User: The target is a demethoxyubiquinone hydroxylase family protein from Alphaproteobacteria: MEARDQRTIARILKVNHAGEHGAIRIYRAQIWVARRLYPDLLPFLTETIGHEIEHCRLFLDAMPQRQARPCRFMGFWGSGGLILGVATALMTRQGIWICTAAIEAAVHRHLDDQLHFVRDRDVQLHALIESIRGEELQHLRTAQENIVARTRWTRFLTAIISWATDVVIWLSTSGDSRKMAQDLAAARLATG
The starting design is a 64-residue minibinder: MIKLIIWFFKFIAFFFESQAYYLKLFGDPSSKETNYEKYQKYTKFYDEKIDKLEEEFFKIIKEL

The two are predicted to dock like this:
Amino acid sequence: MEARDQRTIARILKVNHAGEHGAIRIYRAQIWVARRLYPDLLPFLTETIGHEIEHCRLFLDAMPQRQARPCRFMGFWGSGGLILGVATALMTRQGIWICTAAIEAAVHRHLDDQLHFVRDRDVQLHALIESIRGEELQHLRTAQENIVARTRWTRFLTAIISWATDVVIWLSTSGDSRKMAQDLAAARLATG
Amino acid sequence: MIKLIIWFFKFIAFFFESQAYYLKLFGDPSSKETNYEKYQKYTKFYDEKIDKLEEEFFKIIKEL
């Protein structure tokens, strides 16, 4: 396997772990608010954060074999997730569903691109990412089913959160996201 | 008002404290801990600090 391919795989793990940590912080913040305002949402939030914690462990365990390292700014990204989680939970229970849907949709797009790249390069990582994508898709579908209002504010908020998620992913790679995107796009065409 | 301002600065200090602790855990070359064990220590530290900040916030709000 080429050295560039090994570096891209390491970046995939770094991004995915940072994303799972951010999600954990978002859901924990939403649980704080839901405990007081929306206790009916606690079963969903508790189950979902549990999945994200396990995903985070799986990506961390996959790193040493692939010479990947966690992102250096996890405390900063985690605190951003905390702020987003509180902010969306204070926008009524709909804010929680919209946030989950926007984040999971953005994450799903990135995982899908990753699967095309790793399919013929790292079979074990491919299986891991595919299983995690399946669970993330369930979170997305649940959130979408619970969004009642489909106003322009819903679309605007979704766009902002999706954009912020993409920016965090880009920053987590220390500016190498274009090389990673080029590698992922090339792999997608080769398999298509 | 003043209590909320102090709380805000405590929250800012928490950002930098959590980042510093993260770098200490993952930058220690003598550590025999796995990445997950370090992450568990970090998340425990983070959660304990943020839970205290949450409690303080609601105490301040109740006084208003």
């Amino acid at each position: 396997m080429e050295a560039r391919d090994q570096r891209t795989i390491a970046r995939i793990l770094k991004v995915n772990h940072a994303g799972e940590h951010g999600a954990i912080r978002i859901y924990r913040a939403q649980i704080w608010v839901a405990r007081r305002l929306y206790p009916d949402l606690l079963p969903f939030l508790t189950e979902t954060i549990g999945h994200e914690i396990e995903h985070c462990r799986l990506f961390l365990d996959a790193m040493p074999q692939r010479q990947a390292r966690p992102c250096r700014f996890m405390g900063f990204w985690g605190s951003g997730g905390l702020i987003l989680g509180v902010a969306t939970a204070l926008m009524t229970r709909q804010g929680i569903w919209i946030c989950t849907a926007a984040i999971e949709a953005a994450v799903h797009r990135h995982l899908d691109d990753q699967l095309h790249f790793v399919r013929d390069r790292d079979v074990q990582l491919h299986a891991l990412i595919e299983s995690i994508r399946g669970e993330e898709l369930q979170h997305l579908r649940t959130a979408q089913e619970n969004i009642v209002a489909r106003t322009r504010w819903t679309r605007f908020l979704t766009a902002i959160i999706s954009w912020a998620t993409d920016v965090v992913i880009w920053l987590s790679t220390s500016g190498d996201s274009r090389k990673m995107a080029q590698d992922l796009a090339a792999a997608r065409l080769a398999t298509g | 008002m003043i209590k909320l301002i102090i709380w805000f600065f405590k929250f800012i200090a928490f950002f930098f404290e959590s980042q510093a602790y993260y770098l200490k855990l993952f930058g220690d070359p003598s550590s025999k801990e796995t990445n997950y064990e370090k992450y568990q220590k970090y998340t425990k530290f983070y959660d304990e600090k943020i839970d205290k900040l949450e409690e303080e916030f609601f105490k301040i709000i109740k006084e208003l």
How does it sit on the target?

Model: Its first helix lies along the target's loop from Pro70 to Phe73 and the helix that follows. Its second runs from the target's Arg57 and Leu60, past His21, to a basic stretch around Arg25, Arg28 and Arg36. All structures and binding effects here are computed rather than measured.

User: The binder's Phe15 touches the target's Ser79, Tyr22 hydrogen-bonds to the Cys71 backbone, and Tyr39 bonds to His21. What happens to binding with F15D/Y22M/Y39R?

Model: It is predicted to weaken, and no reliable pose emerges. Losing three aromatic rings while adding two charges probably spoils the fit, though no single edit can be blamed. The starting design remains the current lead.

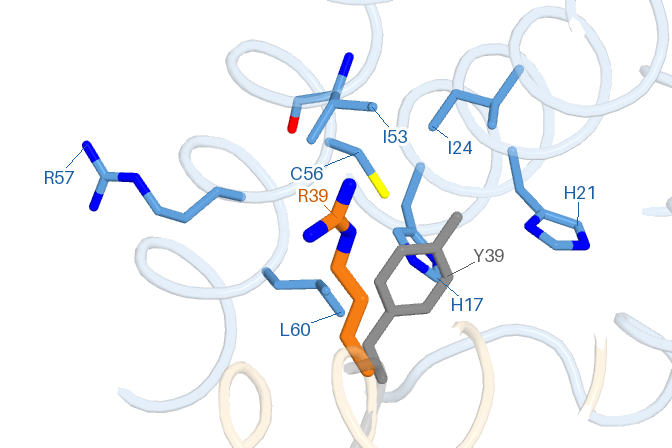
Y39R is laid onto the earlier pose, with the old side chain gray, the new one orange, and target residues including His21, Cys56 and Leu60 blue. Here and below, any dashes link polar atoms that lie close in one sampled model; some don't hold up in repeat predictions, and the text doesn't count them.

User: The binder's Phe14 has no lasting contact, Gln19 bonds to the target's Arg72 and Gly75 backbone, and Glu54 pairs with its Arg35 and Arg36. How would binding shift with F14L/Q19M/E54R?

Model: It is not expected to shift, so the edits are left behind. Met19 rests on the target's Phe73, while Leu14 and Arg54 find no steady partner. The contacts don't explain why losing those polar bonds costs so little.

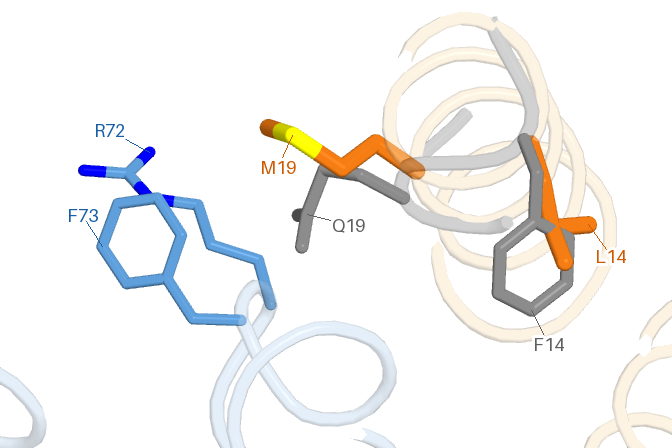
Q19M and F14L appear with target Arg72 and Phe73, the old binder laid onto the new pose.

User: The binder's Tyr46 lies against the target's Arg25 and Gly78, bonding to the backbone of Gly78 and Ser79. True or false: Y46R would cost some binding.

Model: True, the predicted loss is large, and the variant cannot be placed with confidence. Arginine probably fits poorly where a flat ring lay, and brings positive charge beside the target's Arg25.

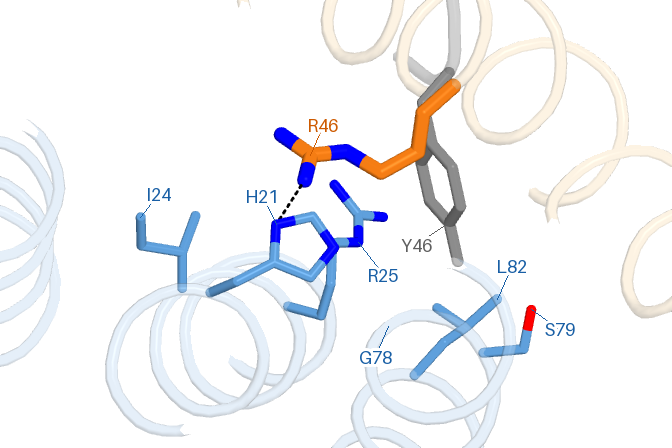
Y46R is shown with target Arg25, Gly78 and Ser79.

User: The binder's Asn35 touches the target's Leu60, Thr43 grazes its Arg25, and Asp47 forms salt bridges with Arg25 and Arg28. Claim: N35V/T43E/D47W binds better than the current lead. Agree or disagree?

Model: Disagree; it is predicted to bind far worse, with no dependable pose. Replacing an acid beside two arginines with a bulky ring is a plausible cause, but the other edits may contribute.

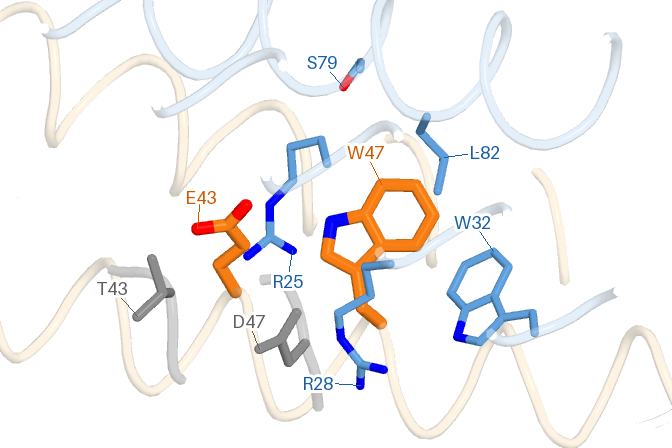
D47W and T43E are laid onto the earlier pose near target Arg25, Arg28 and Trp32.

User: Tyr36, on the binder's second helix, leans on the target's Arg57. What happens if we go with Y36W?

Model: Predicted binding improves, and this variant becomes the current lead. Trp36 meets the same arginine and adds no partner. Its larger ring may simply cover more of that long, positively charged side chain.

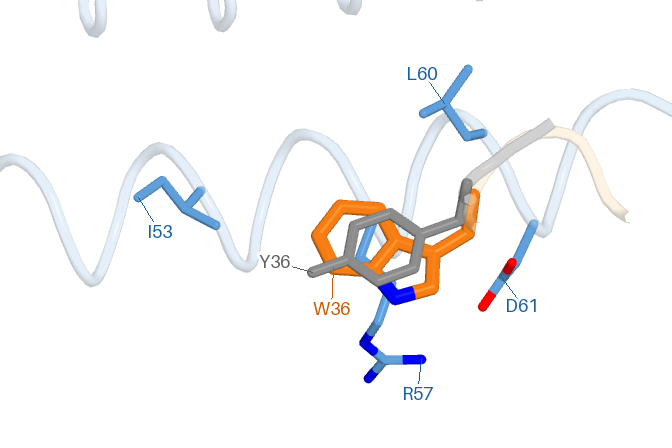
Y36W is shown with target Ile53, Arg57 and Leu60.

User: The binder's Tyr22 touches the target's Cys71, Arg72 and Met74. How would binding shift with Y22K?

Model: It is expected to weaken. Lys22 keeps the bond to the Cys71 backbone and the Met74 contact, but both it and the binder's Leu23 lose Arg72. The hydrogen bond apparently cannot replace a ring's broad contact with this loop.

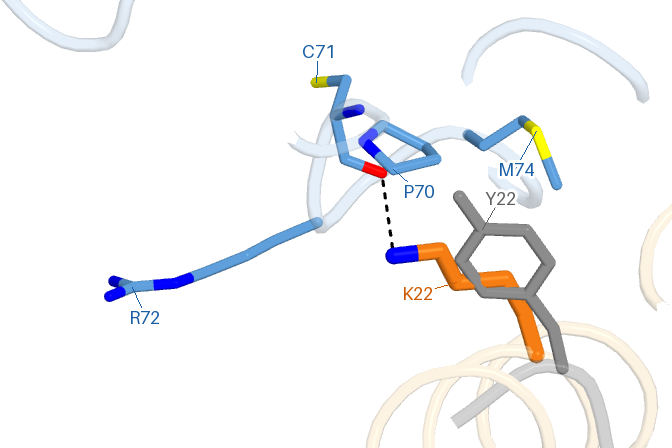
Y22K is shown with target Cys71, Arg72 and Met74.

User: The binder's Tyr42 only brushes the target's His21, Met74 and Gly75. True or false: Y42H would cost some binding.

Model: False; modelled binding is retained, and the current lead stands. His42 makes no lasting contact, which suggests the tyrosine contributes little.

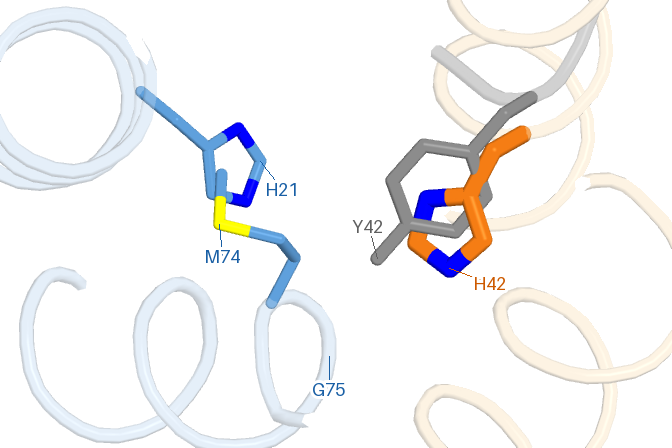
Y42H is shown with target His21, Met74 and Gly75.

User: On the binder's first helix, Phe11 meets the target's Ser79 and Leu82, Phe15 its Gly75 and Phe76, and Leu23 its Arg72. Claim: F11V/F15Y/L23F is a better binder. Agree or disagree?

Model: Disagree; it is predicted to bind worse. Tyr15 shifts to Ser79 and Phe23 stays on Arg72, but Val11 loses hold of the target. Valine may be too short, although its effect isn't isolated.

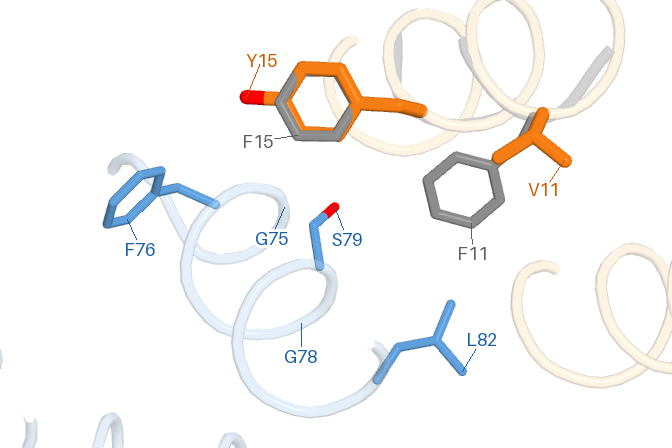
F15Y and F11V are shown with target Phe76, Ser79 and Leu82.

User: What happens with D47T, which replaces the binder's acid paired with the target's Arg25 and Arg28?

Model: Computed binding gets weaker. Thr47 only skims Arg28, and both salt bridges disappear. This patch seems to need a negative charge, which a hydroxyl cannot supply.

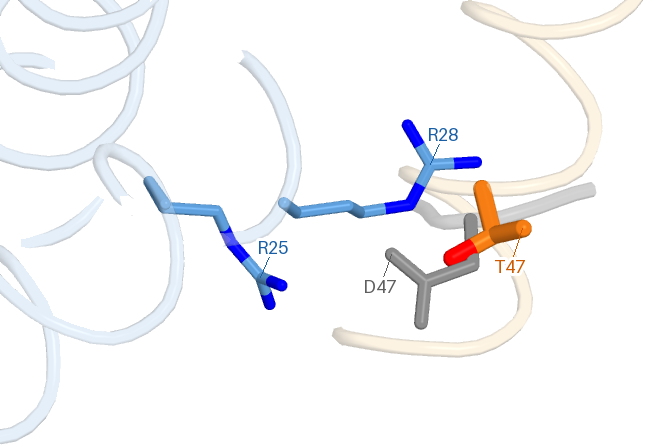
D47T is shown with target Arg25 and Arg28.

User: The binder's Glu54 bonds to the target's Trp32 and pairs with its Arg36. How would binding shift with E54F?

Model: It is predicted to stay about level, so the current lead keeps glutamate. Phe54 nestles against the target's Trp32, Leu82 and Val86, and that hydrophobic contact may offset the lost polar bonds.

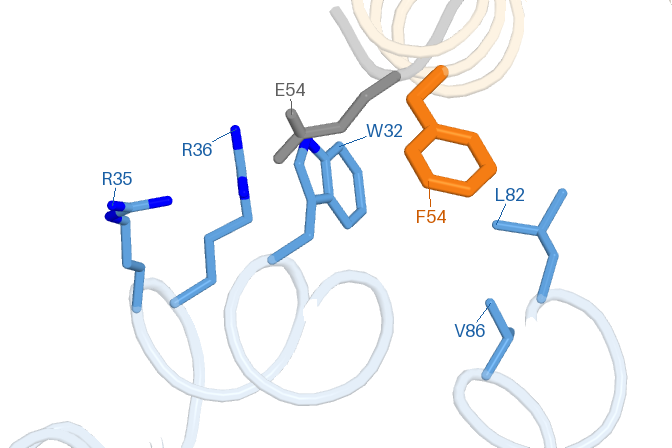
E54F is shown with target Trp32, Arg36, Leu82 and Val86.

User: Back to the binder's Tyr22, on the target's Cys71, Arg72 and Met74. True or false: Y22W would cost some binding.

Model: False; it gains predicted binding and joins Y36W in the current lead. Trp22 keeps the Cys71 backbone bond and also reaches the target's His17 and Pro70. The indole probably suits this site by combining a wider ring with a hydrogen-bond donor. Nearby, the binder's Gln19 gains a bond to the target's Phe76 backbone.

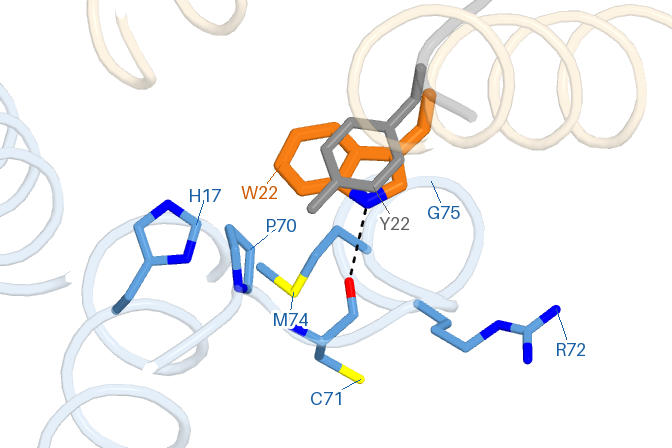
Y22W is shown with target His17, Pro70, Cys71, Arg72 and Met74.

User: The binder's Gln19 now bonds to the target's backbone at Arg72, Gly75 and Phe76. Claim: Q19M alone beats the current lead. Agree or disagree?

Model: Disagree; predicted binding is far worse. Met19 touches the target's Phe73 and Gly75 but cannot reproduce the amide's bonds. The same edit is tolerated alongside F14L/E54R in the starting design, so its cost seems to depend on the surrounding sequence.

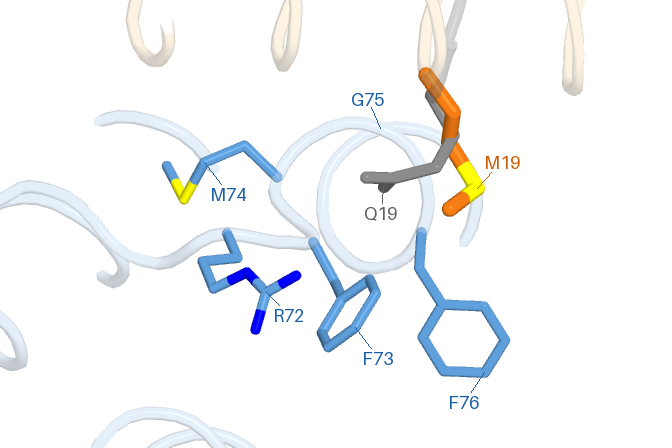
Q19M is shown with target Arg72 through Phe76.

User: What happens if that same backbone-bonding glutamine takes Q19V instead?

Model: Modelled binding gets much weaker. Val19 touches only the target's Gly75, and the binder's Phe16 loses the target's Phe76, as it does with methionine. In this setting, hydrophobic contact looks like a poor substitute for the hydrogen bonds.

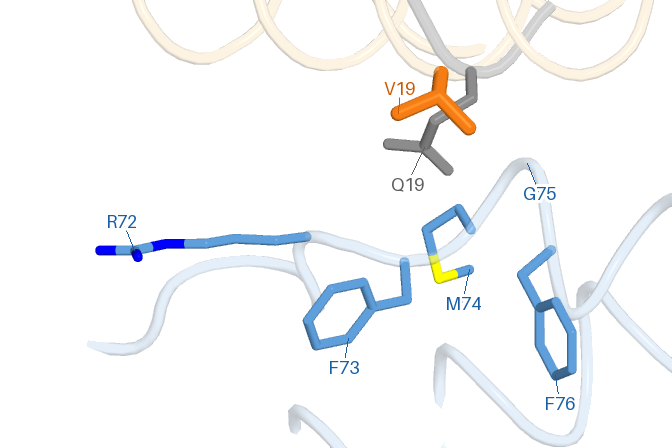
Q19V is shown with target Arg72, Gly75 and Phe76.

User: The binder's Phe16 rests on the target's Phe76, while Gln19 and Trp22 hold the adjoining loop. How would binding shift with F16L/Q19N/W22E?

Model: It is expected to weaken sharply. Leu16 loses contact and Asn19 scarcely reaches the target, though Glu22 bonds to the target's backbone from Phe73 to Gly75. The shorter amide and the missing rings could all contribute.

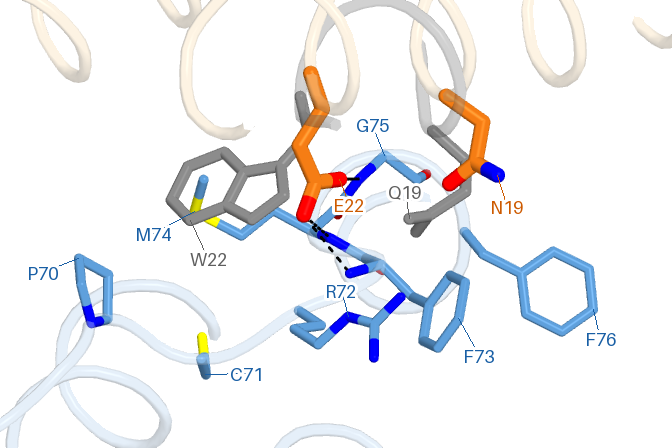
W22E and Q19N are shown with target Pro70 through Phe76.

User: The binder's Phe11 touches the target's Leu82, Glu54 its Trp32 and Arg36, and Phe58 its Trp32. True or false: F11Y/E54S/F58L would cost some binding.

Model: False; predicted binding improves, and all three edits enter the current lead. Tyr11 keeps Leu82 and adds a hydrogen bond to the target's Ser79. Ser54 still touches Trp32, and Leu58 spans Trp32 and Arg36. Both the added hydroxyl and the new fit around Trp32 may help, but the credit can't be divided.

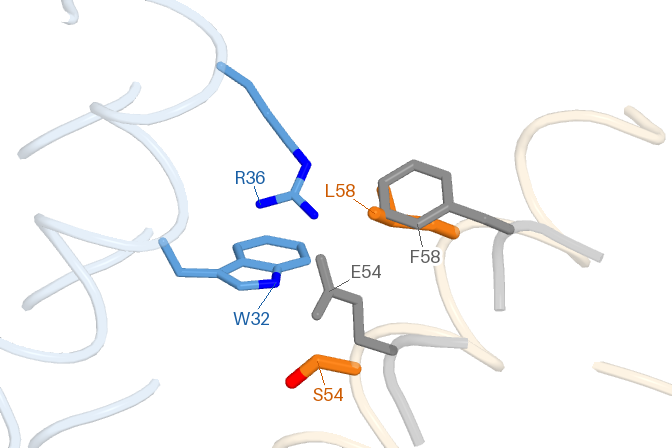
E54S and F58L are shown with target Trp32 and Arg36.

User: The binder's Tyr39 sits among the target's His17, His21, Cys56 and Leu60, bonding to His21. Claim: Y39L makes a better binder. Agree or disagree?

Model: Disagree; it is computed to bind worse. Of those partners, Leu39 keeps only Leu60. It probably lacks the reach to fill this site, and has no polar group for the histidine.

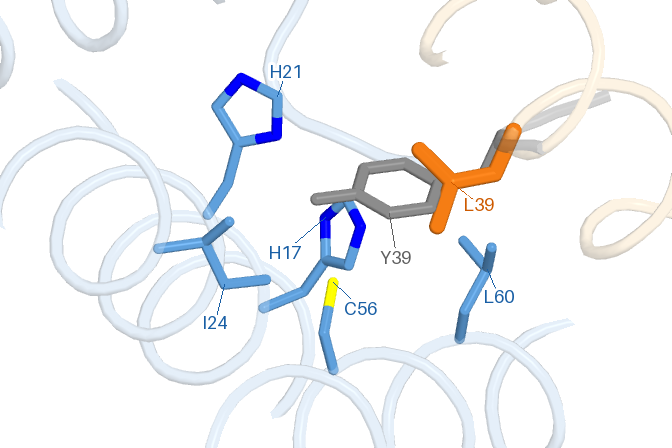
Y39L is shown with target His17, His21, Cys56 and Leu60.

User: Besides Tyr39 in that site, the binder has Asp47 on the target's Arg25 and Arg28, and Leu58 on its Trp32 and Arg36. What happens with Y39W/D47Q/L58I?

Model: Predicted binding falls steeply. Trp39 still bonds to the target's His21 but trades His17 for Ile24. Gln47 makes hydrogen bonds in place of salt bridges, and Ile58 loses Arg36. The lost charge is a likely factor, given D47T, though all three may matter.

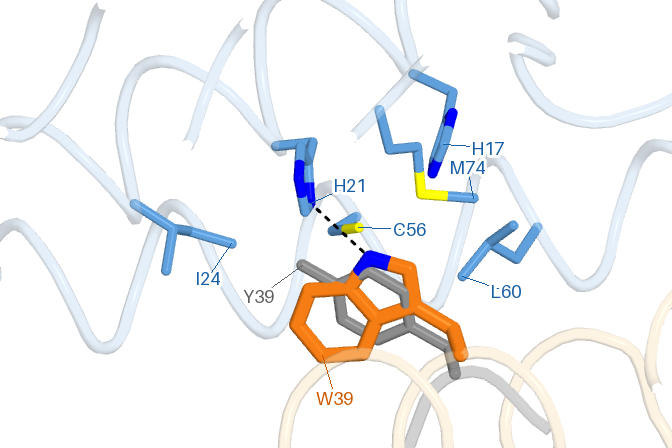
Y39W is shown with target His17, His21, Ile24 and Leu60.

User: The binder's Tyr11 bonds to the target's Ser79, Asn35 bonds to its Leu60 backbone, and Thr43 grazes its Arg25. How would binding shift with Y11F/N35L/T43N?

Model: No real shift is predicted, so the current lead stays. Both bonds go, but Leu35 spreads over the target's Leu60, Met63, Pro64 and Pro70, and Asn43 bonds to Arg25. The gains and losses may cancel.

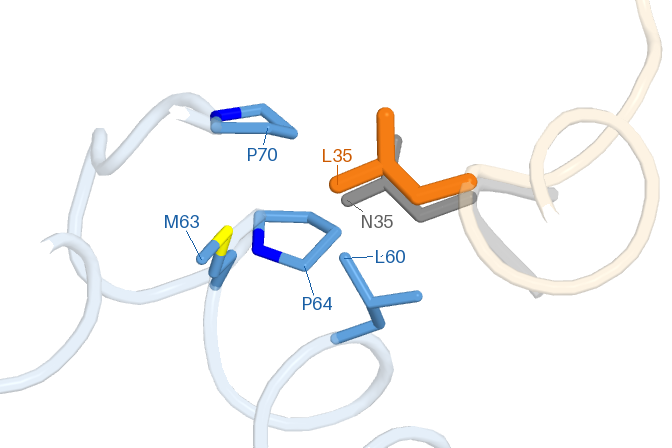
N35L is shown with target Leu60, Met63, Pro64 and Pro70.

User: Which design ranks highest overall?

Model: The variant carrying F11Y/Y22W/Y36W/E54S/F58L, which is predicted to bind far better than the start: MIKLIIWFFKYIAFFFESQAYWLKLFGDPSSKETNWEKYQKYTKFYDEKIDKLSEEFLKIIKEL

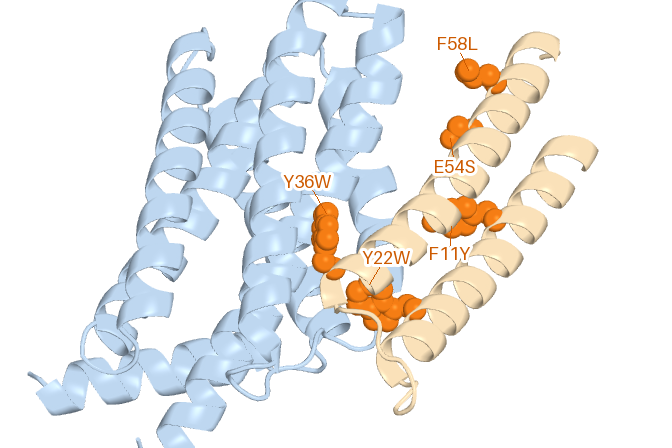
The whole complex shows the target in pale blue, the binder in pale orange, and side chains that differ from the start as orange spheres.

User: What does this target want from a binder?

Model: On the binder's first helix, the predictions favor Gln19 bonding to the target's backbone around Arg72 to Gly75, Trp22 covering the neighboring loop, and probably an aromatic residue at 11 against the target's Leu82. On the second, they favor Trp36 on the target's Arg57, Tyr39 bonding to its His21, Tyr46 against its Arg25 and Gly78, and an acid at 47 facing its Arg25 and Arg28. Binder positions 42 and 54 look more forgiving.

The predictions argue against removing the charge at 47, putting a hydrophobic side chain at 19 once Trp22 is present, shrinking 39 to leucine, or replacing the rings at 22 and 46 with positively charged side chains.